# Mutating an antibody against human LSm5

The target is human U6 snRNA-associated Sm-like protein LSm5: AANATTNPSQLLPLELVDKCIGSRIHIVMKSDKEIVGTLLGFDDFVNMVLEDVTEFEITPEGRRITKLDQILLNGNNITMLVPGGEGPEV

The starting antibody Fv, numbered sequentially along each chain: VH: QVQLVQSGAEVKKPGSSVKVSCKASGGLFDYLSLHWVRQAPGQGLEYLGYIATRDDETNYNEKFKGRVTITADKSTSTAYMELSSLRSEDTAVYYCARTYLKRFGNAFRYWGQGTMVTVSS VL: DVVMTQSPLSLPVTLGQPASISCRSSQSLVSSFGNRLLYWFQQRPGQSPRRLIYKASNRSSGVPDRFSGSGSGTDFTLKISRVEAEDVGVYYCMQALQAPLTFGQGTKLEIK

A model of the two together, with the target as the first chain:
Amino acid sequence: AANATTNPSQLLPLELVDKCIGSRIHIVMKSDKEIVGTLLGFDDFVNMVLEDVTEFEITPEGRRITKLDQILLNGNNITMLVPGGEGPEV
Amino acid sequence: QVQLVQSGAEVKKPGSSVKVSCKASGGLFDYLSLHWVRQAPGQGLEYLGYIATRDDETNYNEKFKGRVTITADKSTSTAYMELSSLRSEDTAVYYCARTYLKRFGNAFRYWGQGTMVTVSS
Amino acid sequence: DVVMTQSPLSLPVTLGQPASISCRSSQSLVSSFGNRLLYWFQQRPGQSPRRLIYKASNRSSGVPDRFSGSGSGTDFTLKISRVEAEDVGVYYCMQALQAPLTFGQGTKLEIK
């Protein structure tokens, strides 16, 4: 399992995240990656399962776009959530 | 491919127990909640409870408290529902369904095929 | 437990005509952020339930646009704008606001 002893999810109201269930959500990661996907579920630590994911990453060669089927995100790695976001302009 | 495949039909006597399995495919078993719902012949749907596979936390419908046990085996990606002290009114099709983690806002997109359990003397 | 009450329980409909199914809950199904935690399922004869609508008004992938959900608070409605032969089956509402999850009694839709 992921990091069970940390409480970074205290910074995000769980009801706001619950609002995004079944909807597109834009996630900004601590690593400067950005993720857009459909939120399928989450837990009290804001670990999230997403589907139909597009990942945006800034590299020395420019912006990289990667498509993924399903991913698990650890709440500890999230800086910001944007309900209904489409991600950065491409 | 996401799929939930359940064990075959069972015929049981009153007072015995039944254990129905639900094998999940499509990955991420450790991050699922497996839910059980039953349907008596000609009747509606009735919720039994769930197990969250990440920490084995269970939540049971109080109506069945003391008779239902839900477990999971991560090594086989299979959840189990055991109902004890069977009565004729427990005759039903038992379904499993899945969600991700513990927050169920986008619930029950996928269901198992159902397992008929018949309780007769 | 949240009690879910559907009406009608039996719904004969002429092909091509609209159909409407009501679901009422014993308490509000609206979360503090406005999410309506009400779901609709279709069960065709001999099949497992199929999710039609989540969060009161959102169609699941692959569900025709003739199906729509509406409502808030304690009163919710599933509408079929033009009933087709494949729509025969039993329809259930479900609440997911609090455990245990509970279902309405079901509405049997038939072509008359």

All structures and shifts in binding described here come from computation, not experiment.

## Step 1: heavy-chain R54→K

Can lysine stand in for this CDR-H2 arginine?

Prediction: The modelled interaction gets weaker, so the starting design remains the template. The arginine only grazes target D43 and N47, yet with lysine no reliable binding pose emerges. Both are positively charged, which suggests that arginine's reach or its broad hydrogen-bonding tip matters.

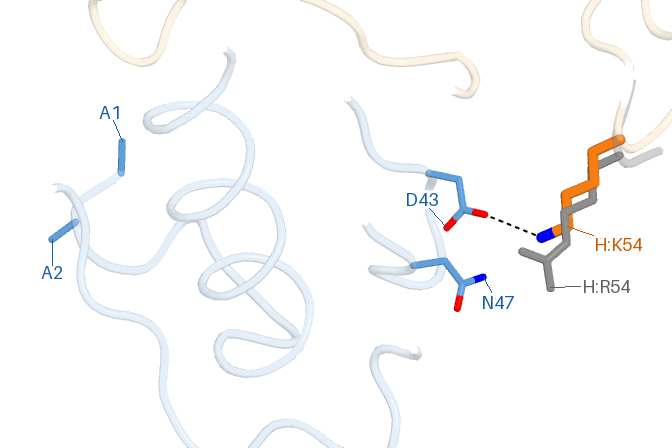
Heavy-chain R54→K, with the old side chain in gray, the new one in orange, and target A1, A2, D43 and N47 in blue. Only one of the repeated predictions is pictured each time, with dashes for its possible hydrogen bonds; the text follows the consensus of the predictions, so the two can differ.

## Step 2: heavy-chain Y100→L

What happens when leucine replaces this CDR-H3 tyrosine?

Prediction: The mutant is predicted to bind worse and is dropped. The tyrosine rests against target L40 and V49 and hydrogen-bonds to Q70, whereas the leucine variant cannot be placed with confidence. Leucine is hydrophobic too, but may be too short to cover these strand residues.

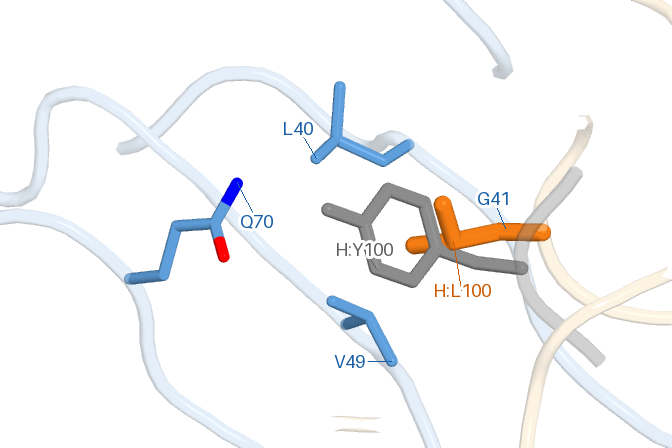
Heavy-chain Y100→L beside target L40, G41, V49 and Q70.

## Step 3: heavy-chain R54→A

How does trimming the CDR-H2 arginine to a methyl group affect binding?

Prediction: This is expected to hurt, and the template keeps R54. Its light contact with target D43 and N47 gives way to an uncertain pose. Alanine offers neither length nor charge, so the result fits the idea that arginine suits this acidic spot.

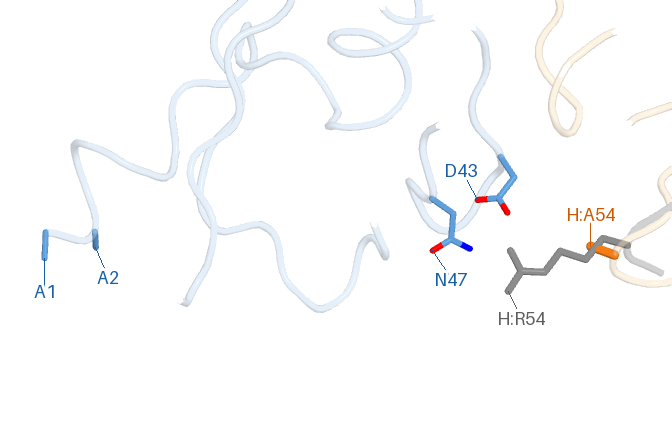
Heavy-chain R54→A with target A1, A2, D43 and N47.

## Step 4: heavy-chain Y100→L and N106→M, light-chain F33→Y

What if two aliphatic residues enter CDR-H3 while a CDR-L1 ring gains a hydroxyl?

Prediction: Modelled binding weakens, and none of the mutations is kept. In the template, heavy-chain Y100 covers target L40 and V49, heavy-chain N106 skims target I21, G22 and L40, and light-chain F33 lies against target E15. The mutant has no dependable pose to compare. Y100→L hurt on its own and could suffice here, leaving the effects of the other two unknown.

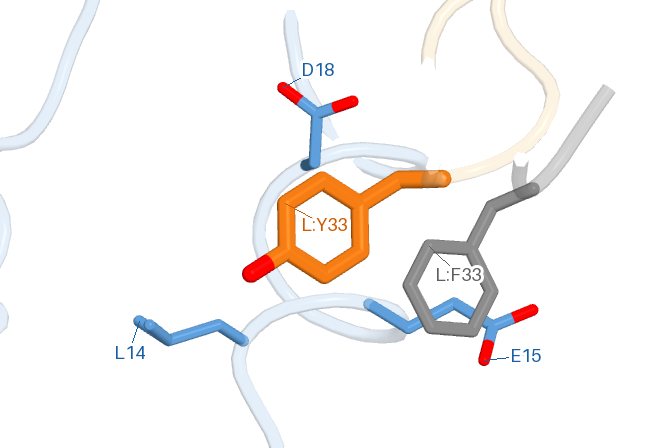
Light-chain F33→Y near target L14, E15 and D18, with the old binder overlaid on the new pose.

## Step 5: heavy-chain Y31→W

What does a larger aromatic side chain do in CDR-H1?

Prediction: Expected binding stays about the same, so Y31 remains. Tyrosine touches target L72, and tryptophan also reaches N47, V49 and L73. Elsewhere, heavy-chain R54 gains a hydrogen bond to target N74, as does light-chain S31 to target D18. The wider footprint brings no clear benefit.

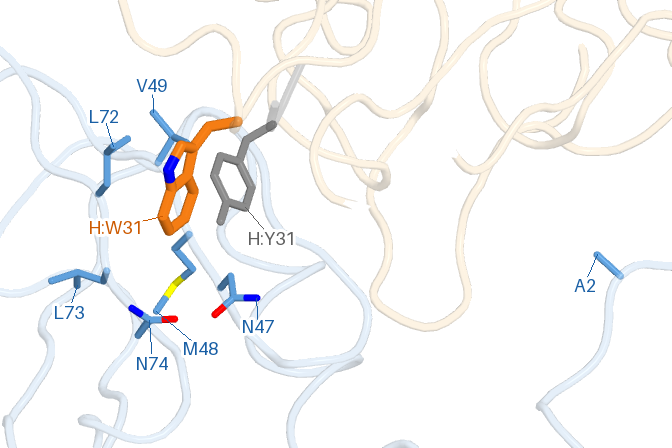
Heavy-chain Y31→W among target residues including N47, V49, L72, L73 and N74.

## Step 6: light-chain Y54→H

How does histidine fare at this framework position?

Prediction: The modelled interaction hardly changes, and the template stands. Either ring sits against target G22, and neighbouring light-chain K55 adds a hydrogen bond to target S23. Glycine leaves its backbone accessible, so perhaps either flat side chain can cover it.

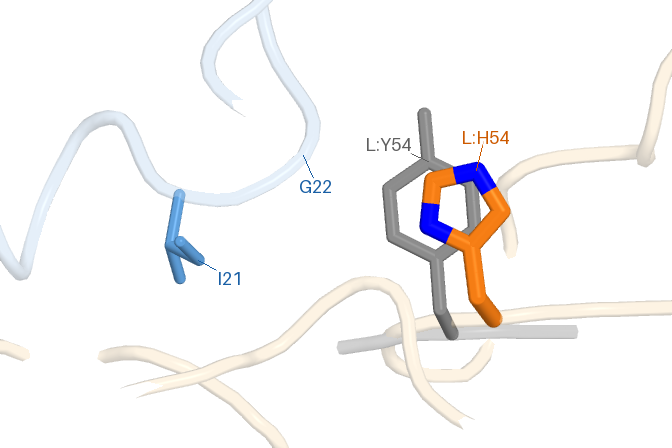
Light-chain Y54→H next to target I21 and G22.

## Step 7: heavy-chain L101→F, light-chain F33→L and N35→T

What follows when CDR-H3 gains a ring while CDR-L1 loses a ring and an amide?

Prediction: The modelled interaction gets stronger, and this design becomes the template. Heavy-chain L101 contacts target F42 and V49, and phenylalanine extends that to G41, D43 and N47. Light-chain L33 still meets target E15, while light-chain T35 gives up asparagine's hydrogen bond to the target D18 backbone and merely brushes K19.

Heavy-chain Y100 loses its hydrogen bond to target Q70, and heavy-chain R103 its backbone pairing with target F42. Fuller packing by the new ring plausibly outweighs these losses, although no mutation is tested separately.

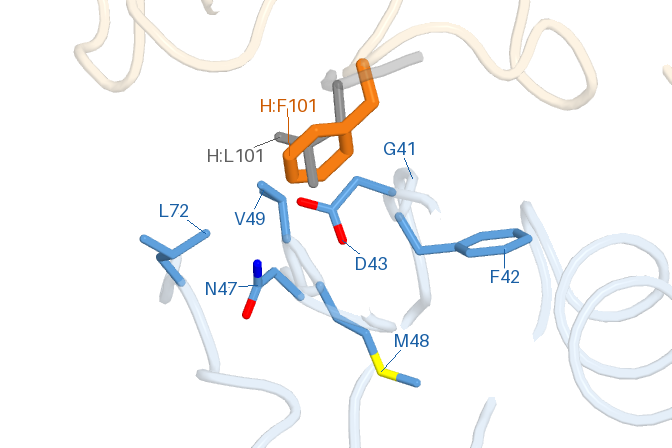
Heavy-chain L101→F amid target residues including G41, F42, D43, N47 and V49.

## Step 8: heavy-chain S33→D

Does a negative charge at this CDR-H1 position make a difference?

Prediction: Computed binding is about level, and the serine stays. Neither residue holds a steady contact with the target. Among the shifts elsewhere, heavy-chain Y100 regains its hydrogen bond to target Q70 and heavy-chain R109 loses its salt bridge to target E51, changes that may offset each other.

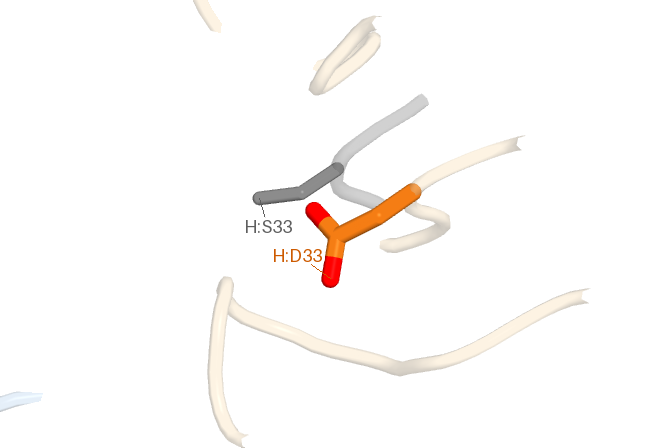
Heavy-chain S33→D, with no target residue near enough to draw.

## Step 9: heavy-chain G26→N and R109→H, light-chain L33→Y

What is the joint effect of these mutations in CDR-H1, CDR-H3 and CDR-L1?

Prediction: Together they are expected to hurt, and they are discarded. Heavy-chain position 26 stays at the fringe of target Q70, and light-chain position 33 stays against target E15. Histidine, shorter and mostly neutral, loses the salt bridge from heavy-chain R109 to target E51. That may contribute, but the bridge also disappears in step 8 with no net penalty.

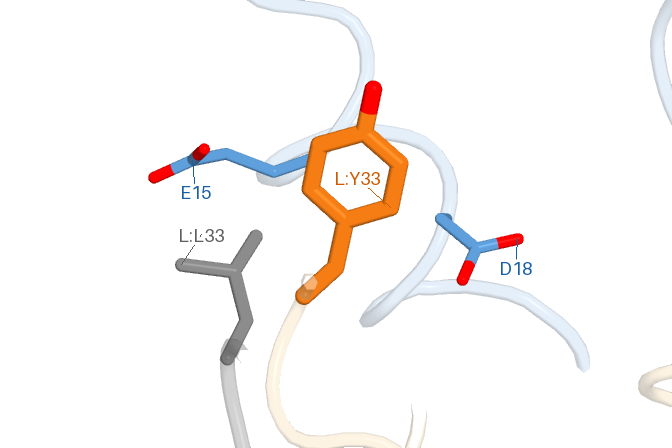
Light-chain L33→Y by target E15 and D18, with the old binder superimposed on the new pose.

## Step 10: heavy-chain L34→I, light-chain N58→D and A99→L

How does the design respond to one mutation each in CDR-H1, CDR-L2 and CDR-L3?

Prediction: It is predicted to bind better, and all three mutations join the template. None of these positions steadily touches the target before or after, so contacts do not explain the gain. An effect on loop shape or overall charge is possible.

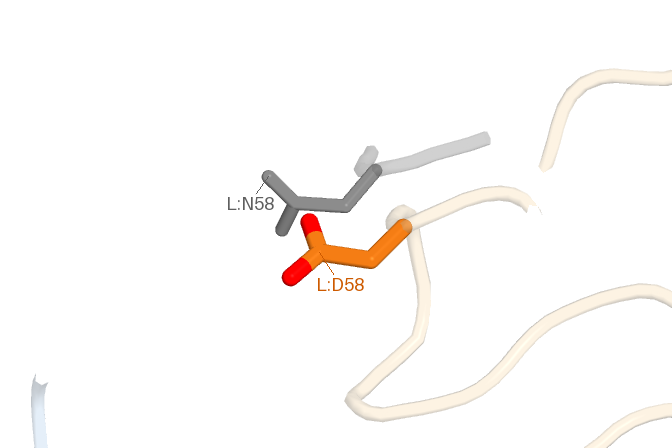
Light-chain N58→D, with no target residue within drawing range.

## Step 11: heavy-chain R103→Y, light-chain S31→H and L33→Y

What comes of adding aromatic rings to CDR-H3 and CDR-L1?

Prediction: Modelled binding is essentially unchanged, and so the template is retained. Heavy-chain R103 lies on target F42 and forms a salt bridge with D44. Tyrosine loses the bridge but keeps target F42, adds A4 and I21, and hydrogen-bonds to D18. Light-chain H31 bonds to target N3 and T5, where serine only skirted D18, and light-chain Y33 adds target T5 to E15 and D18. Lost contacts with target K19 and G22 may help cancel these gains.

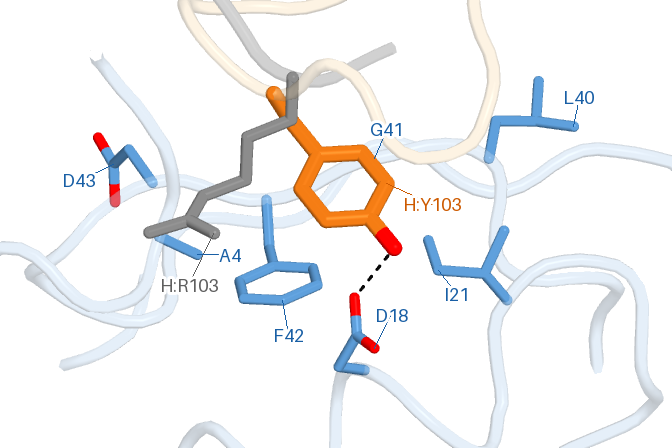
Heavy-chain R103→Y with target residues including A4, D18, I21 and F42.

## Step 12: heavy-chain F104→W

What happens when this CDR-H3 phenylalanine grows into tryptophan?

Prediction: The mutation is expected to help and is carried forward. Neither ring makes lasting contact with the target, so the cause is unclear, though the gain belongs to this mutation alone. The larger ring might steady the loop that carries heavy-chain Y100, F101 and R103.

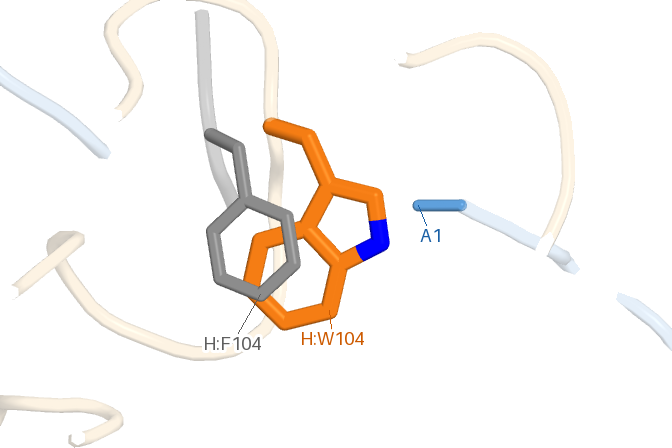
Heavy-chain F104→W with target A1.

## Step 13: heavy-chain S33→T, T53→V and T99→S

Do small substitutions across the heavy-chain CDRs alter binding?

Prediction: The variant is predicted to bind about as well as the template and is not adopted. Old and new residues alike lack stable target contacts. Light-chain K55 loses a hydrogen bond to the target K19 backbone, at no evident cost.

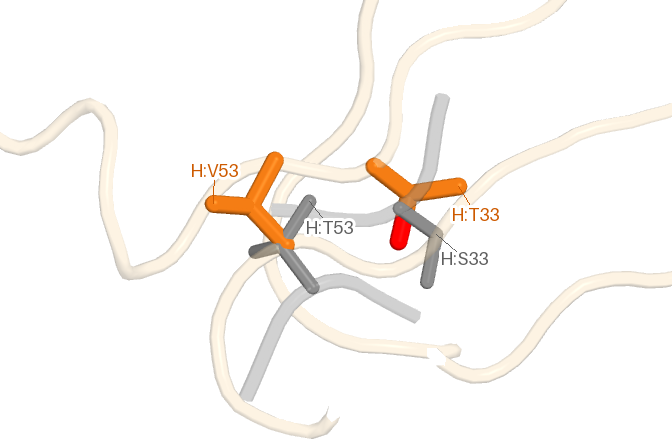
Heavy-chain S33→T and T53→V, with no target residue close enough to show.

## Step 14: heavy-chain T99→S

What does removing this CDR-H3 methyl group do on its own?

Prediction: The modelled interaction holds steady, and T99 stays. Neither side chain consistently meets the target. Heavy-chain Y100 picks up target G41, while the links from heavy-chain R109 to target E51 and from light-chain K55 to target K19 lapse. The methyl group appears dispensable.

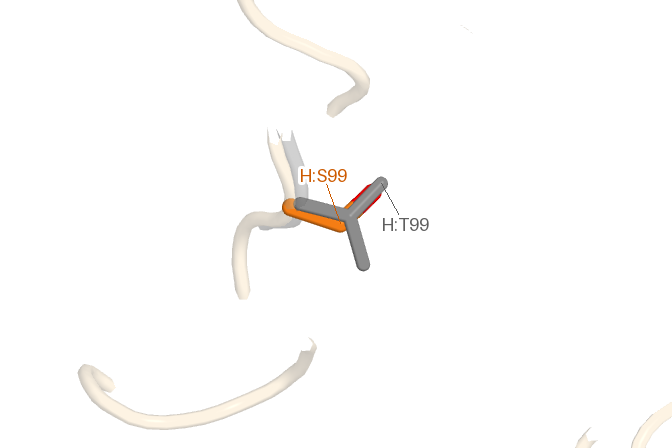
Heavy-chain T99→S, with no target residue near enough to appear.

## Step 15: heavy-chain T53→I and W104→P, light-chain L33→F

How does a CDR-H3 proline fare alongside bulkier residues in CDR-H2 and CDR-L1?

Prediction: This combination is predicted to bind worse and is set aside. Neither heavy-chain position has a steady target contact in either design. Light-chain F33 keeps target E15 and D18 and adds L14, but lacks the backbone hydrogen bond that leucine made to target K19. Since heavy-chain position 104 matters in step 12, proline may be disturbing CDR-H3, though its effect is not isolated.

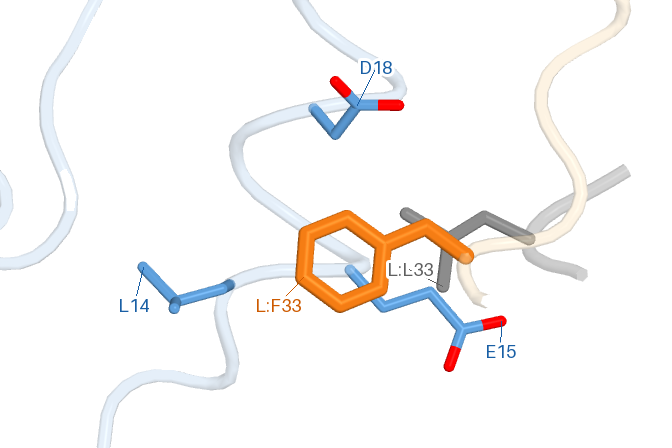
Light-chain L33→F alongside target L14, E15 and D18.

## Step 16: heavy-chain S33→T and T53→V, light-chain L97→T

What if two mutations from step 13 are paired with a more polar residue in CDR-L3?

Prediction: Little change in binding is expected, and the template stays as it is. None of the positions engages the target steadily, before or after. Light-chain K55 again releases the target K19 backbone, further suggesting that this bond is optional.

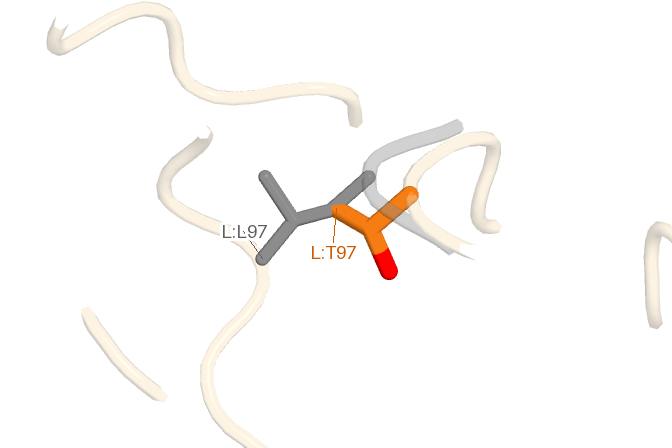
Light-chain L97→T, with no target residue close enough to include.

## Step 17: heavy-chain F101→W

What does enlarging this CDR-H3 ring do?

Prediction: The modelled interaction gets much weaker, so F101 is retained. Tryptophan still meets target G41, F42 and D43 but loses N47 and V49. Heavy-chain N106 also loses its contact with target I21 and its hydrogen bond to the target L40 backbone. The indole is probably too bulky to settle where phenylalanine fits, and new contacts elsewhere do not compensate.

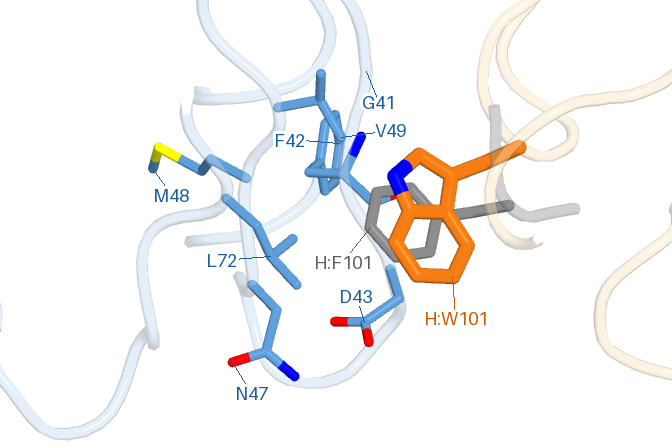
Heavy-chain F101→W with target residues including G41, F42, D43, N47 and V49.

## Step 18: heavy-chain L28→N, light-chain G34→D and T35→R

What results from an amide in CDR-H1 and two opposite charges in CDR-L1?

Prediction: The mutant is predicted to bind far worse and is rejected. Heavy-chain L28 nestles against target V49 and Q70, contacts that polar asparagine does not keep. Light-chain D34 loses glycine's faint touch on target K19, while light-chain R35 turns a marginal contact with target D18 into a salt bridge. Heavy-chain F101 and N106 lose contacts too. Reduced hydrophobic packing or the loss of a flexible glycine could be responsible, but the effects cannot be separated.

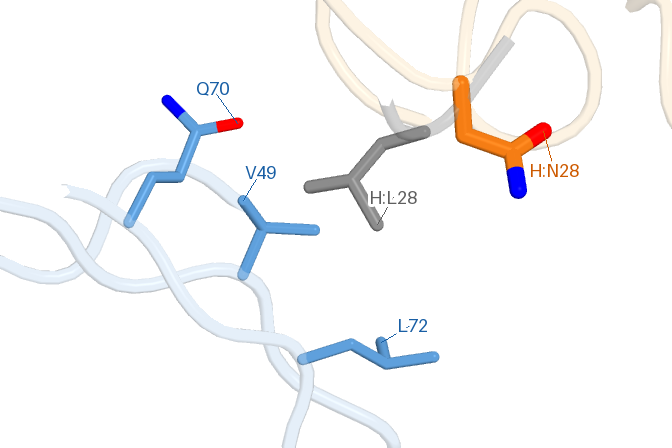
Heavy-chain L28→N near target V49, Q70 and L72.

## The resulting design

The best design overall is the template from step 12: VH: QVQLVQSGAEVKKPGSSVKVSCKASGGLFDYLSIHWVRQAPGQGLEYLGYIATRDDETNYNEKFKGRVTITADKSTSTAYMELSSLRSEDTAVYYCARTYFKRWGNAFRYWGQGTMVTVSS VL: DVVMTQSPLSLPVTLGQPASISCRSSQSLVSSLGTRLLYWFQQRPGQSPRRLIYKASDRSSGVPDRFSGSGSGTDFTLKISRVEAEDVGVYYCMQALQLPLTFGQGTKLEIK

It carries heavy-chain L34→I, L101→F and F104→W, with light-chain F33→L, N35→T, N58→D and A99→L. It is predicted to bind far better than the starting antibody, and its interface is modelled with moderate confidence.

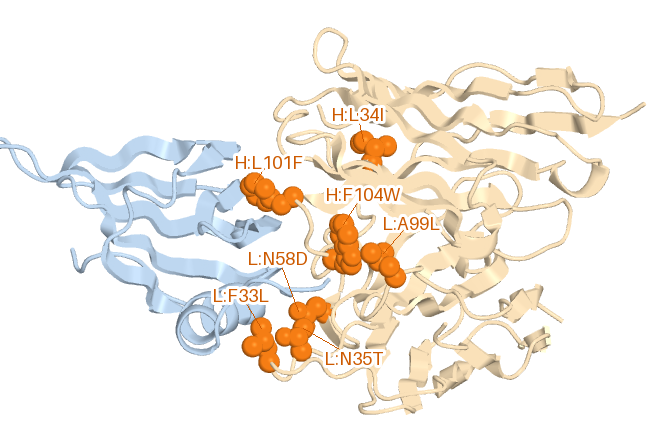
The whole final complex, with the target in pale blue, the binder in pale orange and side chains that differ from the start as orange spheres.

## What LSm5 wants from a binder

The predictions favor well-fitted hydrophobic cover over the target strands around L40, F42, V49 and L72. The heavy chain supplies it through tyrosine at 100, phenylalanine at 101, probably leucine at 28, and either tyrosine or tryptophan at 31. Tryptophan is also preferred at heavy-chain 104, despite making no steady contact.

Around that patch, heavy-chain R54, R103 and R109 pair with target D43, D44 and E51, respectively. The case for arginine is clearest at 54, while the other two bridges can lapse without a net loss. Heavy-chain N106 and light-chain K55 hydrogen-bond to the target backbone. Light-chain L33 lies against the target helix at E15 and D18, and tyrosine or histidine at light-chain 54 covers target G22.

The predictions argue against lysine or alanine at heavy-chain 54, leucine at 100 and especially tryptophan at 101. Heavy-chain N28, P104 and H109 and light-chain D34 and R35 are suspect only as parts of combinations. Overall, the modelling favors side chains that fit the strand surface, and extra contacts or a new salt bridge do not by themselves ensure stronger predicted binding.